Biochemist: The target is Mini-ribonuclease 3 from Alicyclobacillaceae: MKNWTVSELSPLVLAYLGDAVWELYARNHVLTRGIRRPSELHRAATAYVSAAAQAKLAAELWESLNDEEQAIMRRGRNAKSGHVRRNADVLDYRHSTGFEALIGYLYGNGSHERLEQVCQMALERVDKWKGQE

The starting design is a 74-residue minibinder: GKAEKRYYDFKKNRRLDALEELADTAEAKGNKKLAKRIKALIKEFEKSDPSDAKAGARHNAEILEFVLEVMASQ

Co-folded model of the target and the binder:
Amino acid sequence: MKNWTVSELSPLVLAYLGDAVWELYARNHVLTRGIRRPSELHRAATAYVSAAAQAKLAAELWESLNDEEQAIMRRGRNAKSGHVRRNADVLDYRHSTGFEALIGYLYGNGSHERLEQVCQMALERVDKWKGQE
Amino acid sequence: GKAEKRYYDFKKNRRLDALEELADTAEAKGNKKLAKRIKALIKEFEKSDPSDAKAGARHNAEILEFVLEVMASQ
């Protein structure tokens, strides 16, 4: 038996987990697209993990999420923290926390098929933005 | 750049708050060994330079290993 469940984790803890999980998906995605030079790998991954990219993903994915997932993302967007007071009003940072909290929730809850589906939709959205530019 | 450093600082501070909540939860559930390890990690993060790329990479690897351990204890 585990010590606690994902429902006991605050959105800040979920975002902490989601930050790592999403970074892994982004870096793997960049590698599978054939980018091999280390400096280019870092730059290419930044397109997926920047605050602006994650905030836009939160908005574009919203209608594809069920009620529970939307609630988690909203909690992450609205989370407050004693250490984060200086940057708390940056909208992209709030939305990026929401996106990362969702990813952390899906991973921590064991929803691996849904996690994969959401992450693939997110990766496709960023790729589409680059193609339209 | 300044924008990347500002976002890194934001995430560093968010990580500190999350780790503090994890340590409190571990202690409340009687897992004193885990709480002690989390508190040690908090001290390391408080010392980190947000602009130091090598330190950041080392802490990311430590964070991932630790998060996987916490999730396994759930």

How does it sit on the target?

Structural biologist: Its first helix runs from target Y93 and E100, past L12, V13 and Y16, to W4. Its third helix also meets target Y16 and W4. All structures and outcomes here come from comparing computer predictions, not from measurement. Each trial is judged against the baseline, the best design so far.

Biochemist: Does R14F, in the first helix, undermine what the baseline does well?

Structural biologist: Yes, it is predicted to undermine it severely. Arginine lies against target L12 and A15, hydrogen-bonds to T97 and forms a salt bridge with E100. Phenylalanine can make neither polar interaction, which may be why the variant cannot be placed reliably.

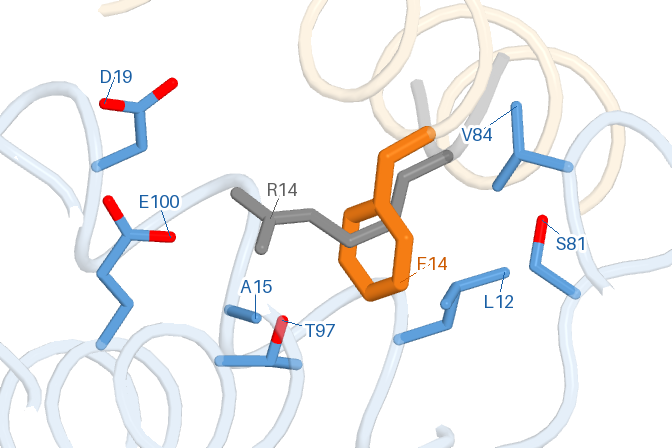
R14F is shown with the old side chain gray, the new one orange and target residues, including T97 and E100, blue. Dashes in these pictures mark polar contacts in a single prediction; only those that persist from model to model count as bonds in the text.

Biochemist: Suppose I say R14K would impair recognition of the target. True?

Structural biologist: True, predicted recognition is greatly impaired. Lysine keeps the charge, yet no dependable binding arrangement emerges. The site around target T97 and E100 probably needs the reach and multiple hydrogen-bond donors of arginine.

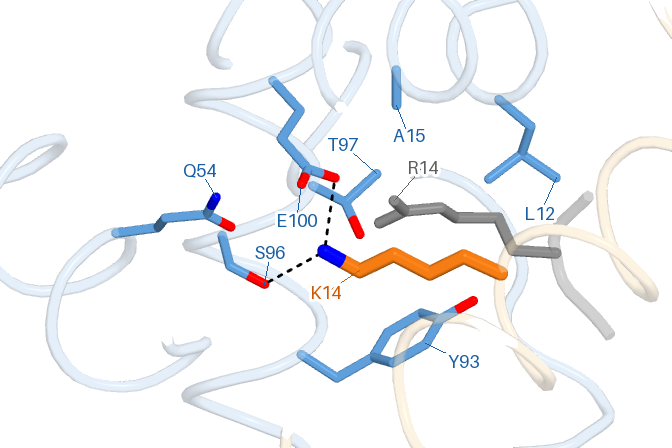
R14K is shown with target Y93, S96, T97 and E100.

Biochemist: Would Q74W, at the binder's tail, make a stronger or weaker candidate?

Structural biologist: Neither; it is predicted to be about equivalent, so the baseline keeps Q74. Contact with target K2 gives way to contact and a backbone hydrogen bond with N3, apparently an even trade.

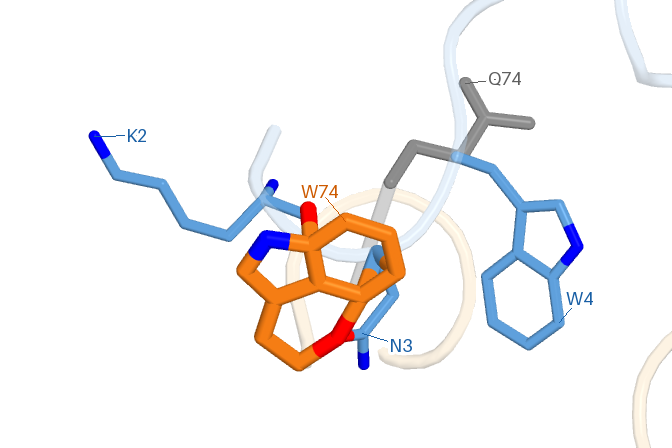
Q74W is shown near target K2, N3 and W4, with the old binder overlaid on the new pose.

Biochemist: Does M71P, just after the third helix, undermine the baseline?

Structural biologist: No, it is predicted to build on it, and it is carried forward. Methionine rests against target G108, whereas proline only grazes Y107. Binder V67 loses target L17 but gains a backbone hydrogen bond to W4, binder N60 bonds to target Y16, and binder K29 settles against target E8. Proline's rigid backbone may help position the binder for these contacts.

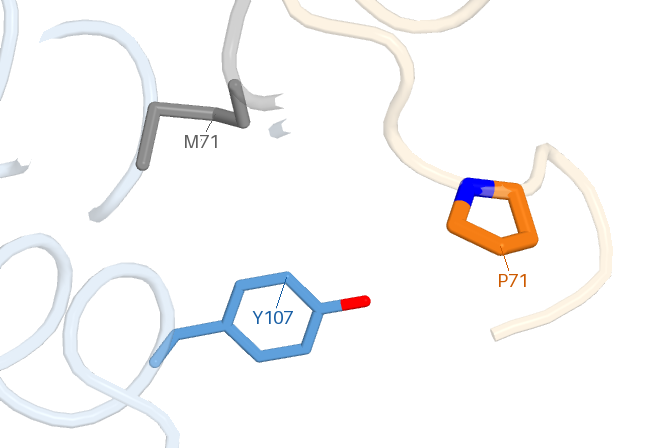
M71P is shown beside target Y107, with the old binder overlaid on the new pose.

Biochemist: F10N, in the first helix, would impair recognition. True?

Structural biologist: True, and the predicted loss is large. Phenylalanine sits against target V84 and Y93. Small, polar asparagine presumably covers that hydrophobic patch poorly in this baseline, and the variant's placement becomes uncertain.

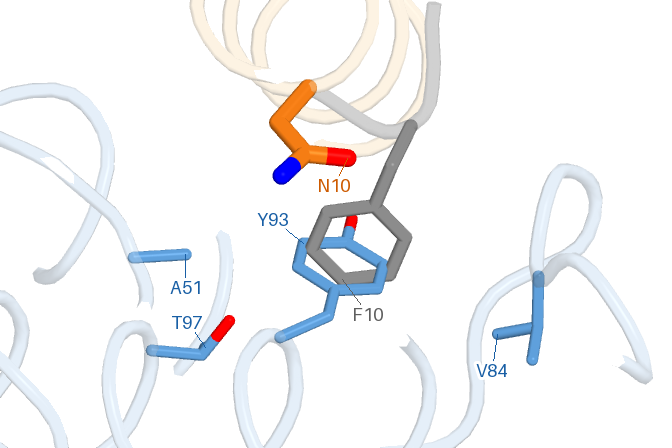
F10N is shown with target V84 and Y93.

Biochemist: Is T25Q, later in that helix, a stronger or weaker candidate?

Structural biologist: Neither, by the prediction, so T25 stays. Threonine touches target W4 and E8. Glutamine keeps W4 and hydrogen-bonds to the E8 backbone, but binder K29 stops resting against E8, perhaps cancelling any gain.

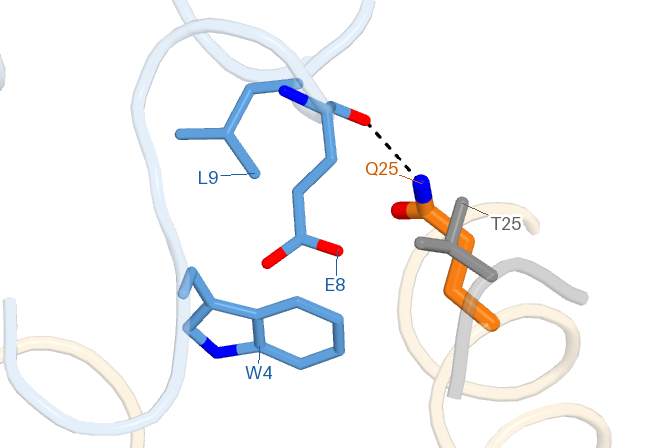
T25Q is shown with target W4, E8 and L9.

Biochemist: Does L22R, also in the first helix, undermine the baseline?

Structural biologist: Yes, the computed result is far worse. Leucine nestles against target W4 and V13. A charge is probably costly among those hydrophobic side chains, and the arginine variant finds no convincing fit.

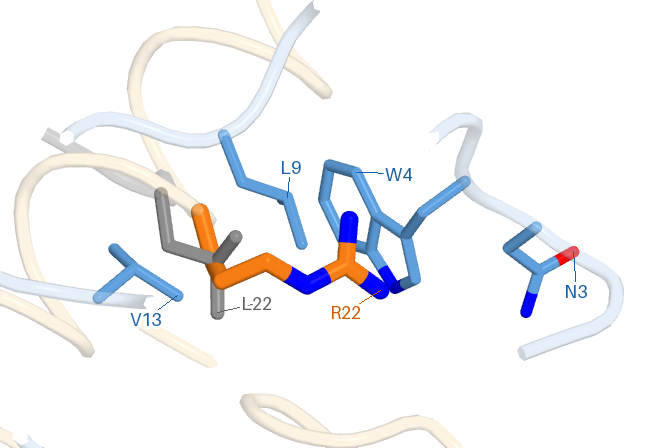
L22R is shown near target W4 and V13, with the variant overlaid on the earlier pose.

Biochemist: F10N/F45V/V67I changes all three helices. Is it true that it would impair recognition?

Structural biologist: Not true; predicted recognition improves, and this becomes the baseline. Binder V67 offered a backbone bond to target W4, while the larger isoleucine fits against L9, V13, Y16 and L17. Binder N10 keeps target Y93 but loses V84, and position 45 has no consistent target contact either way. The pose shifts: binder R6 gains a salt bridge to target D89, and binder Y7 exchanges contacts with target A51, Q54 and Y93 for a hydrogen bond to E23.

Better hydrophobic packing or the shift might explain why F10N is now tolerated, but no single substitution can take the credit.

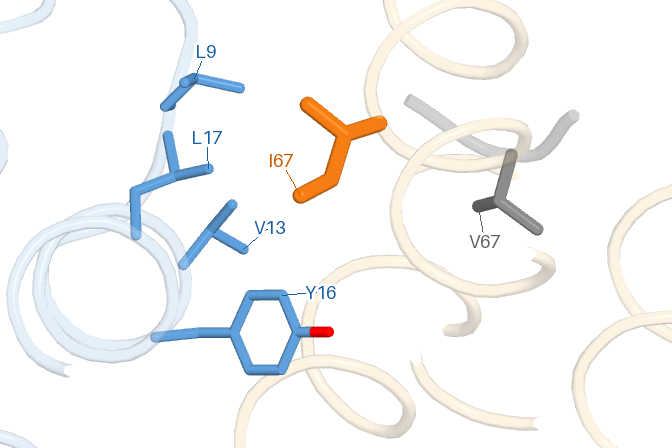
V67I is shown with target L9, V13, Y16 and L17, with the old binder overlaid on the new pose.

Biochemist: Would E20D, in the first helix, be stronger or weaker?

Structural biologist: Neither; predicted binding is similar, and E20 remains. Both acids hydrogen-bond to target H83, so either length seems to serve, although binder L68 loses touch with target W4.

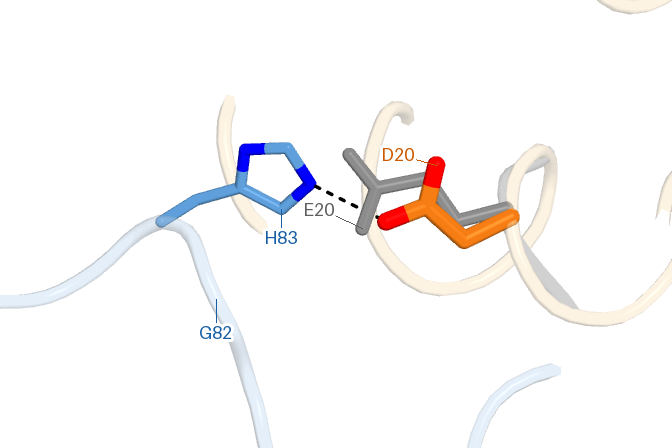
E20D is shown with target G82 and H83.

Biochemist: Does D17L, one turn earlier, undermine the baseline?

Structural biologist: Yes, it is predicted to do worse. Aspartate touches target L12 and hydrogen-bonds to S81 and Y93, whereas leucine leans on R85. The salt bridge from binder R6 to target D89 also goes. New bonds elsewhere, including binder Y7 to target R27, apparently do not compensate.

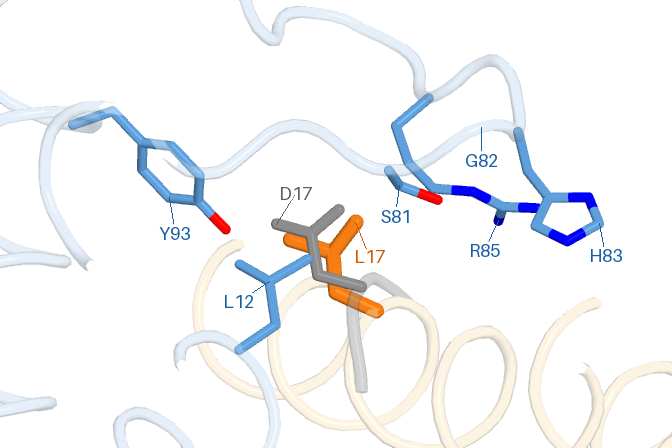
D17L is shown with target L12, S81, R85 and Y93.

Biochemist: E21S, in the same helix, would impair recognition. True?

Structural biologist: Not true; recognition is expected to improve, so serine joins the baseline. It keeps glutamate's hydrogen bond to target S10 and contact with L12. Binder D17 gains packing against target Y93, and binder E20 bonds to the backbone of target G82, though binder R6 loses target D89. A small, neutral hydrogen-bonding group may fit here more easily.

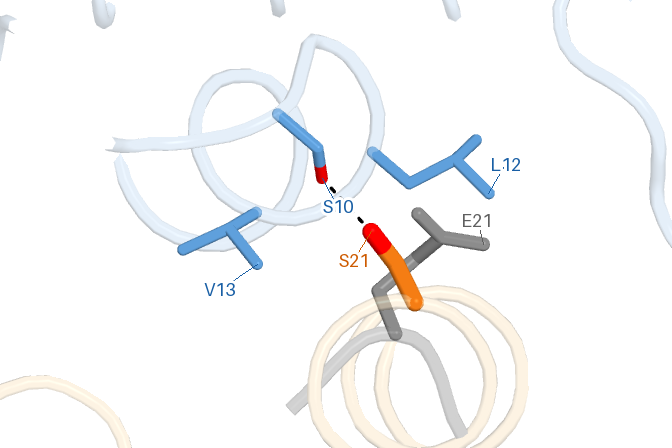
E21S is shown with target S10, L12 and V13.

Biochemist: Is L16Y, midway along that helix, a stronger or weaker candidate?

Structural biologist: It seems equivalent in the prediction, so L16 stays. Leucine touches target H83, while tyrosine finds no lasting partner. Binder R6 regains its salt bridge to target D89, perhaps offsetting contacts lost by binder N13, D17 and E20.

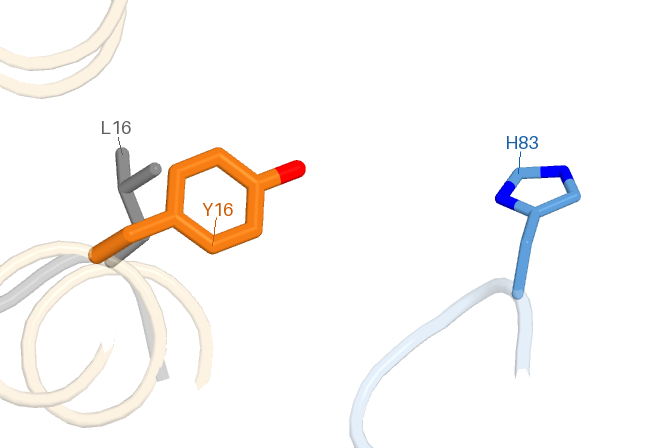
L16Y is shown with target H83.

Biochemist: Does R14Y undermine what this baseline does well?

Structural biologist: Yes, predicted binding is weaker. Arginine here hydrogen-bonds to target Y93, S96 and T97 and pairs with the charge of E100. Tyrosine retains packing against target A15 and Y16 and hydrogen-bonds to E100, but loses the salt bridge and the wider network, a likely cause. The pose also shifts, and binder Y7 loses target E23 and V49.

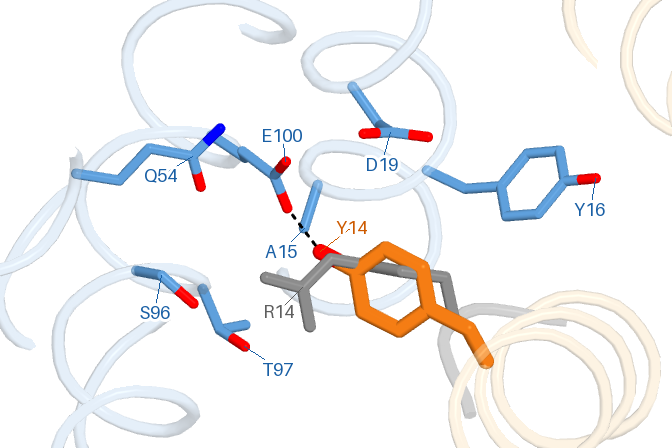
R14Y is shown with target A15, Y16, S96, T97 and E100.

Biochemist: L68E, in the third helix, would impair recognition. True?

Structural biologist: Not true; modelled recognition improves, and the substitution is kept. Leucine simply lies against target W4, whereas glutamate hydrogen-bonds to W4 and the N3 backbone. Binder I67 and P71 now pack against that tryptophan, so the design seems to add polar bonds while preserving hydrophobic cover, despite some lost contact at binder R14 and D17.

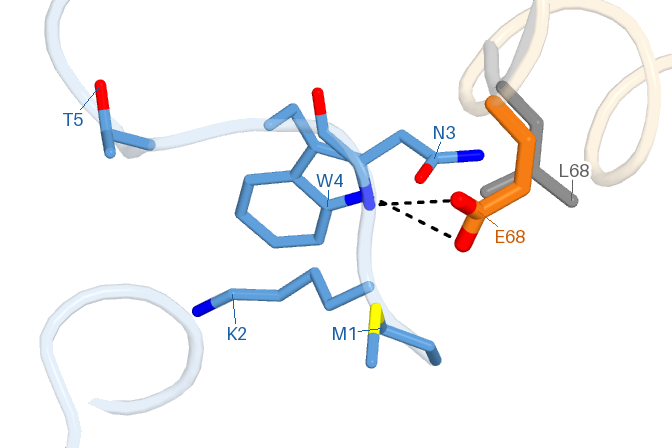
L68E is shown with target N3 and W4.

Biochemist: Would E4N/Y7H/S21Y, all in the first helix, be stronger or weaker?

Structural biologist: Much weaker, the prediction suggests. Binder N4 hydrogen-bonds to target H42, which glutamate only brushed. Binder H7 keeps target V49 but loses tyrosine's contacts with E23 and H42. Binder Y21 presses against target S10 and V13, giving up serine's S10 hydrogen bond and L12 contact. Binder K11 also loses packing against target D19. The lost hydrogen bonds may matter, but this trial cannot separate the substitutions.

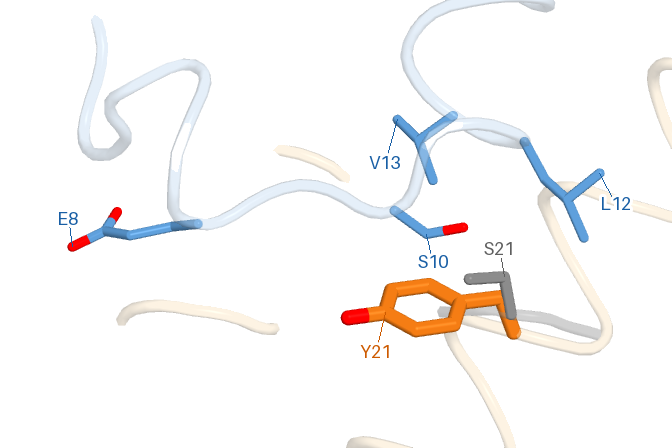
S21Y is shown with target S10, L12 and V13.

Biochemist: Does D17F undermine the baseline?

Structural biologist: Yes, it is computed to be worse. Phenylalanine spreads over target L12, S81, H83, R85 and Y93 but cannot make aspartate's hydrogen bonds to S81 and Y93. Binder N13 and R14 lose contacts too. As with leucine, nonpolar packing seems a poor replacement for those bonds.

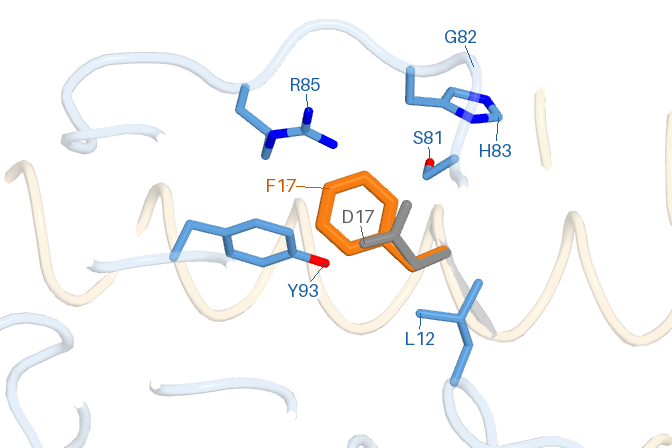
D17F is shown with target L12, S81, H83, R85 and Y93.

Biochemist: Which design ranks best overall?

Structural biologist: The one carrying F10N/E21S/F45V/V67I/L68E/M71P. It ranks far above the start, and its interface is predicted with confidence.

Its sequence is: GKAEKRYYDNKKNRRLDALESLADTAEAKGNKKLAKRIKALIKEVEKSDPSDAKAGARHNAEILEFIEEVPASQ

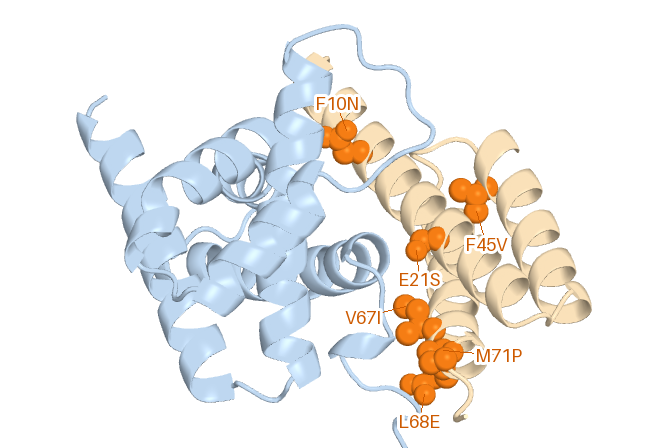
The final complex is shown with the target pale blue, the binder pale orange and side chains that differ from the start as orange spheres.

Biochemist: So what does this target want from a binder?

Structural biologist: The predictions favor a polar network on the first helix. Binder R14 reaches target Y93, S96, T97 and E100, and neither lysine nor the aromatics tried can replace it. Binder D17 bonds to target S81 and Y93, and a small serine at binder position 21 suits target S10. Binder Y7 and K11 engage the acidic patch at target D19 and E23, though neither is varied alone.

They also favor hydrophobic side chains facing target W4, V13, Y16 and L17, supplied by binder L22 and I67, although I67's contribution is not isolated. Near the target's N-terminus, they prefer a hydrogen-bonding glutamate at binder position 68 and proline at 71. The substitutions tried at binder positions 16, 20, 25 and 74 make little difference.

They argue against replacing binder R14, making position 17 hydrophobic or putting arginine at 22. Removing binder F10 calls for care, since asparagine there fares badly alone and is tolerated only alongside other substitutions.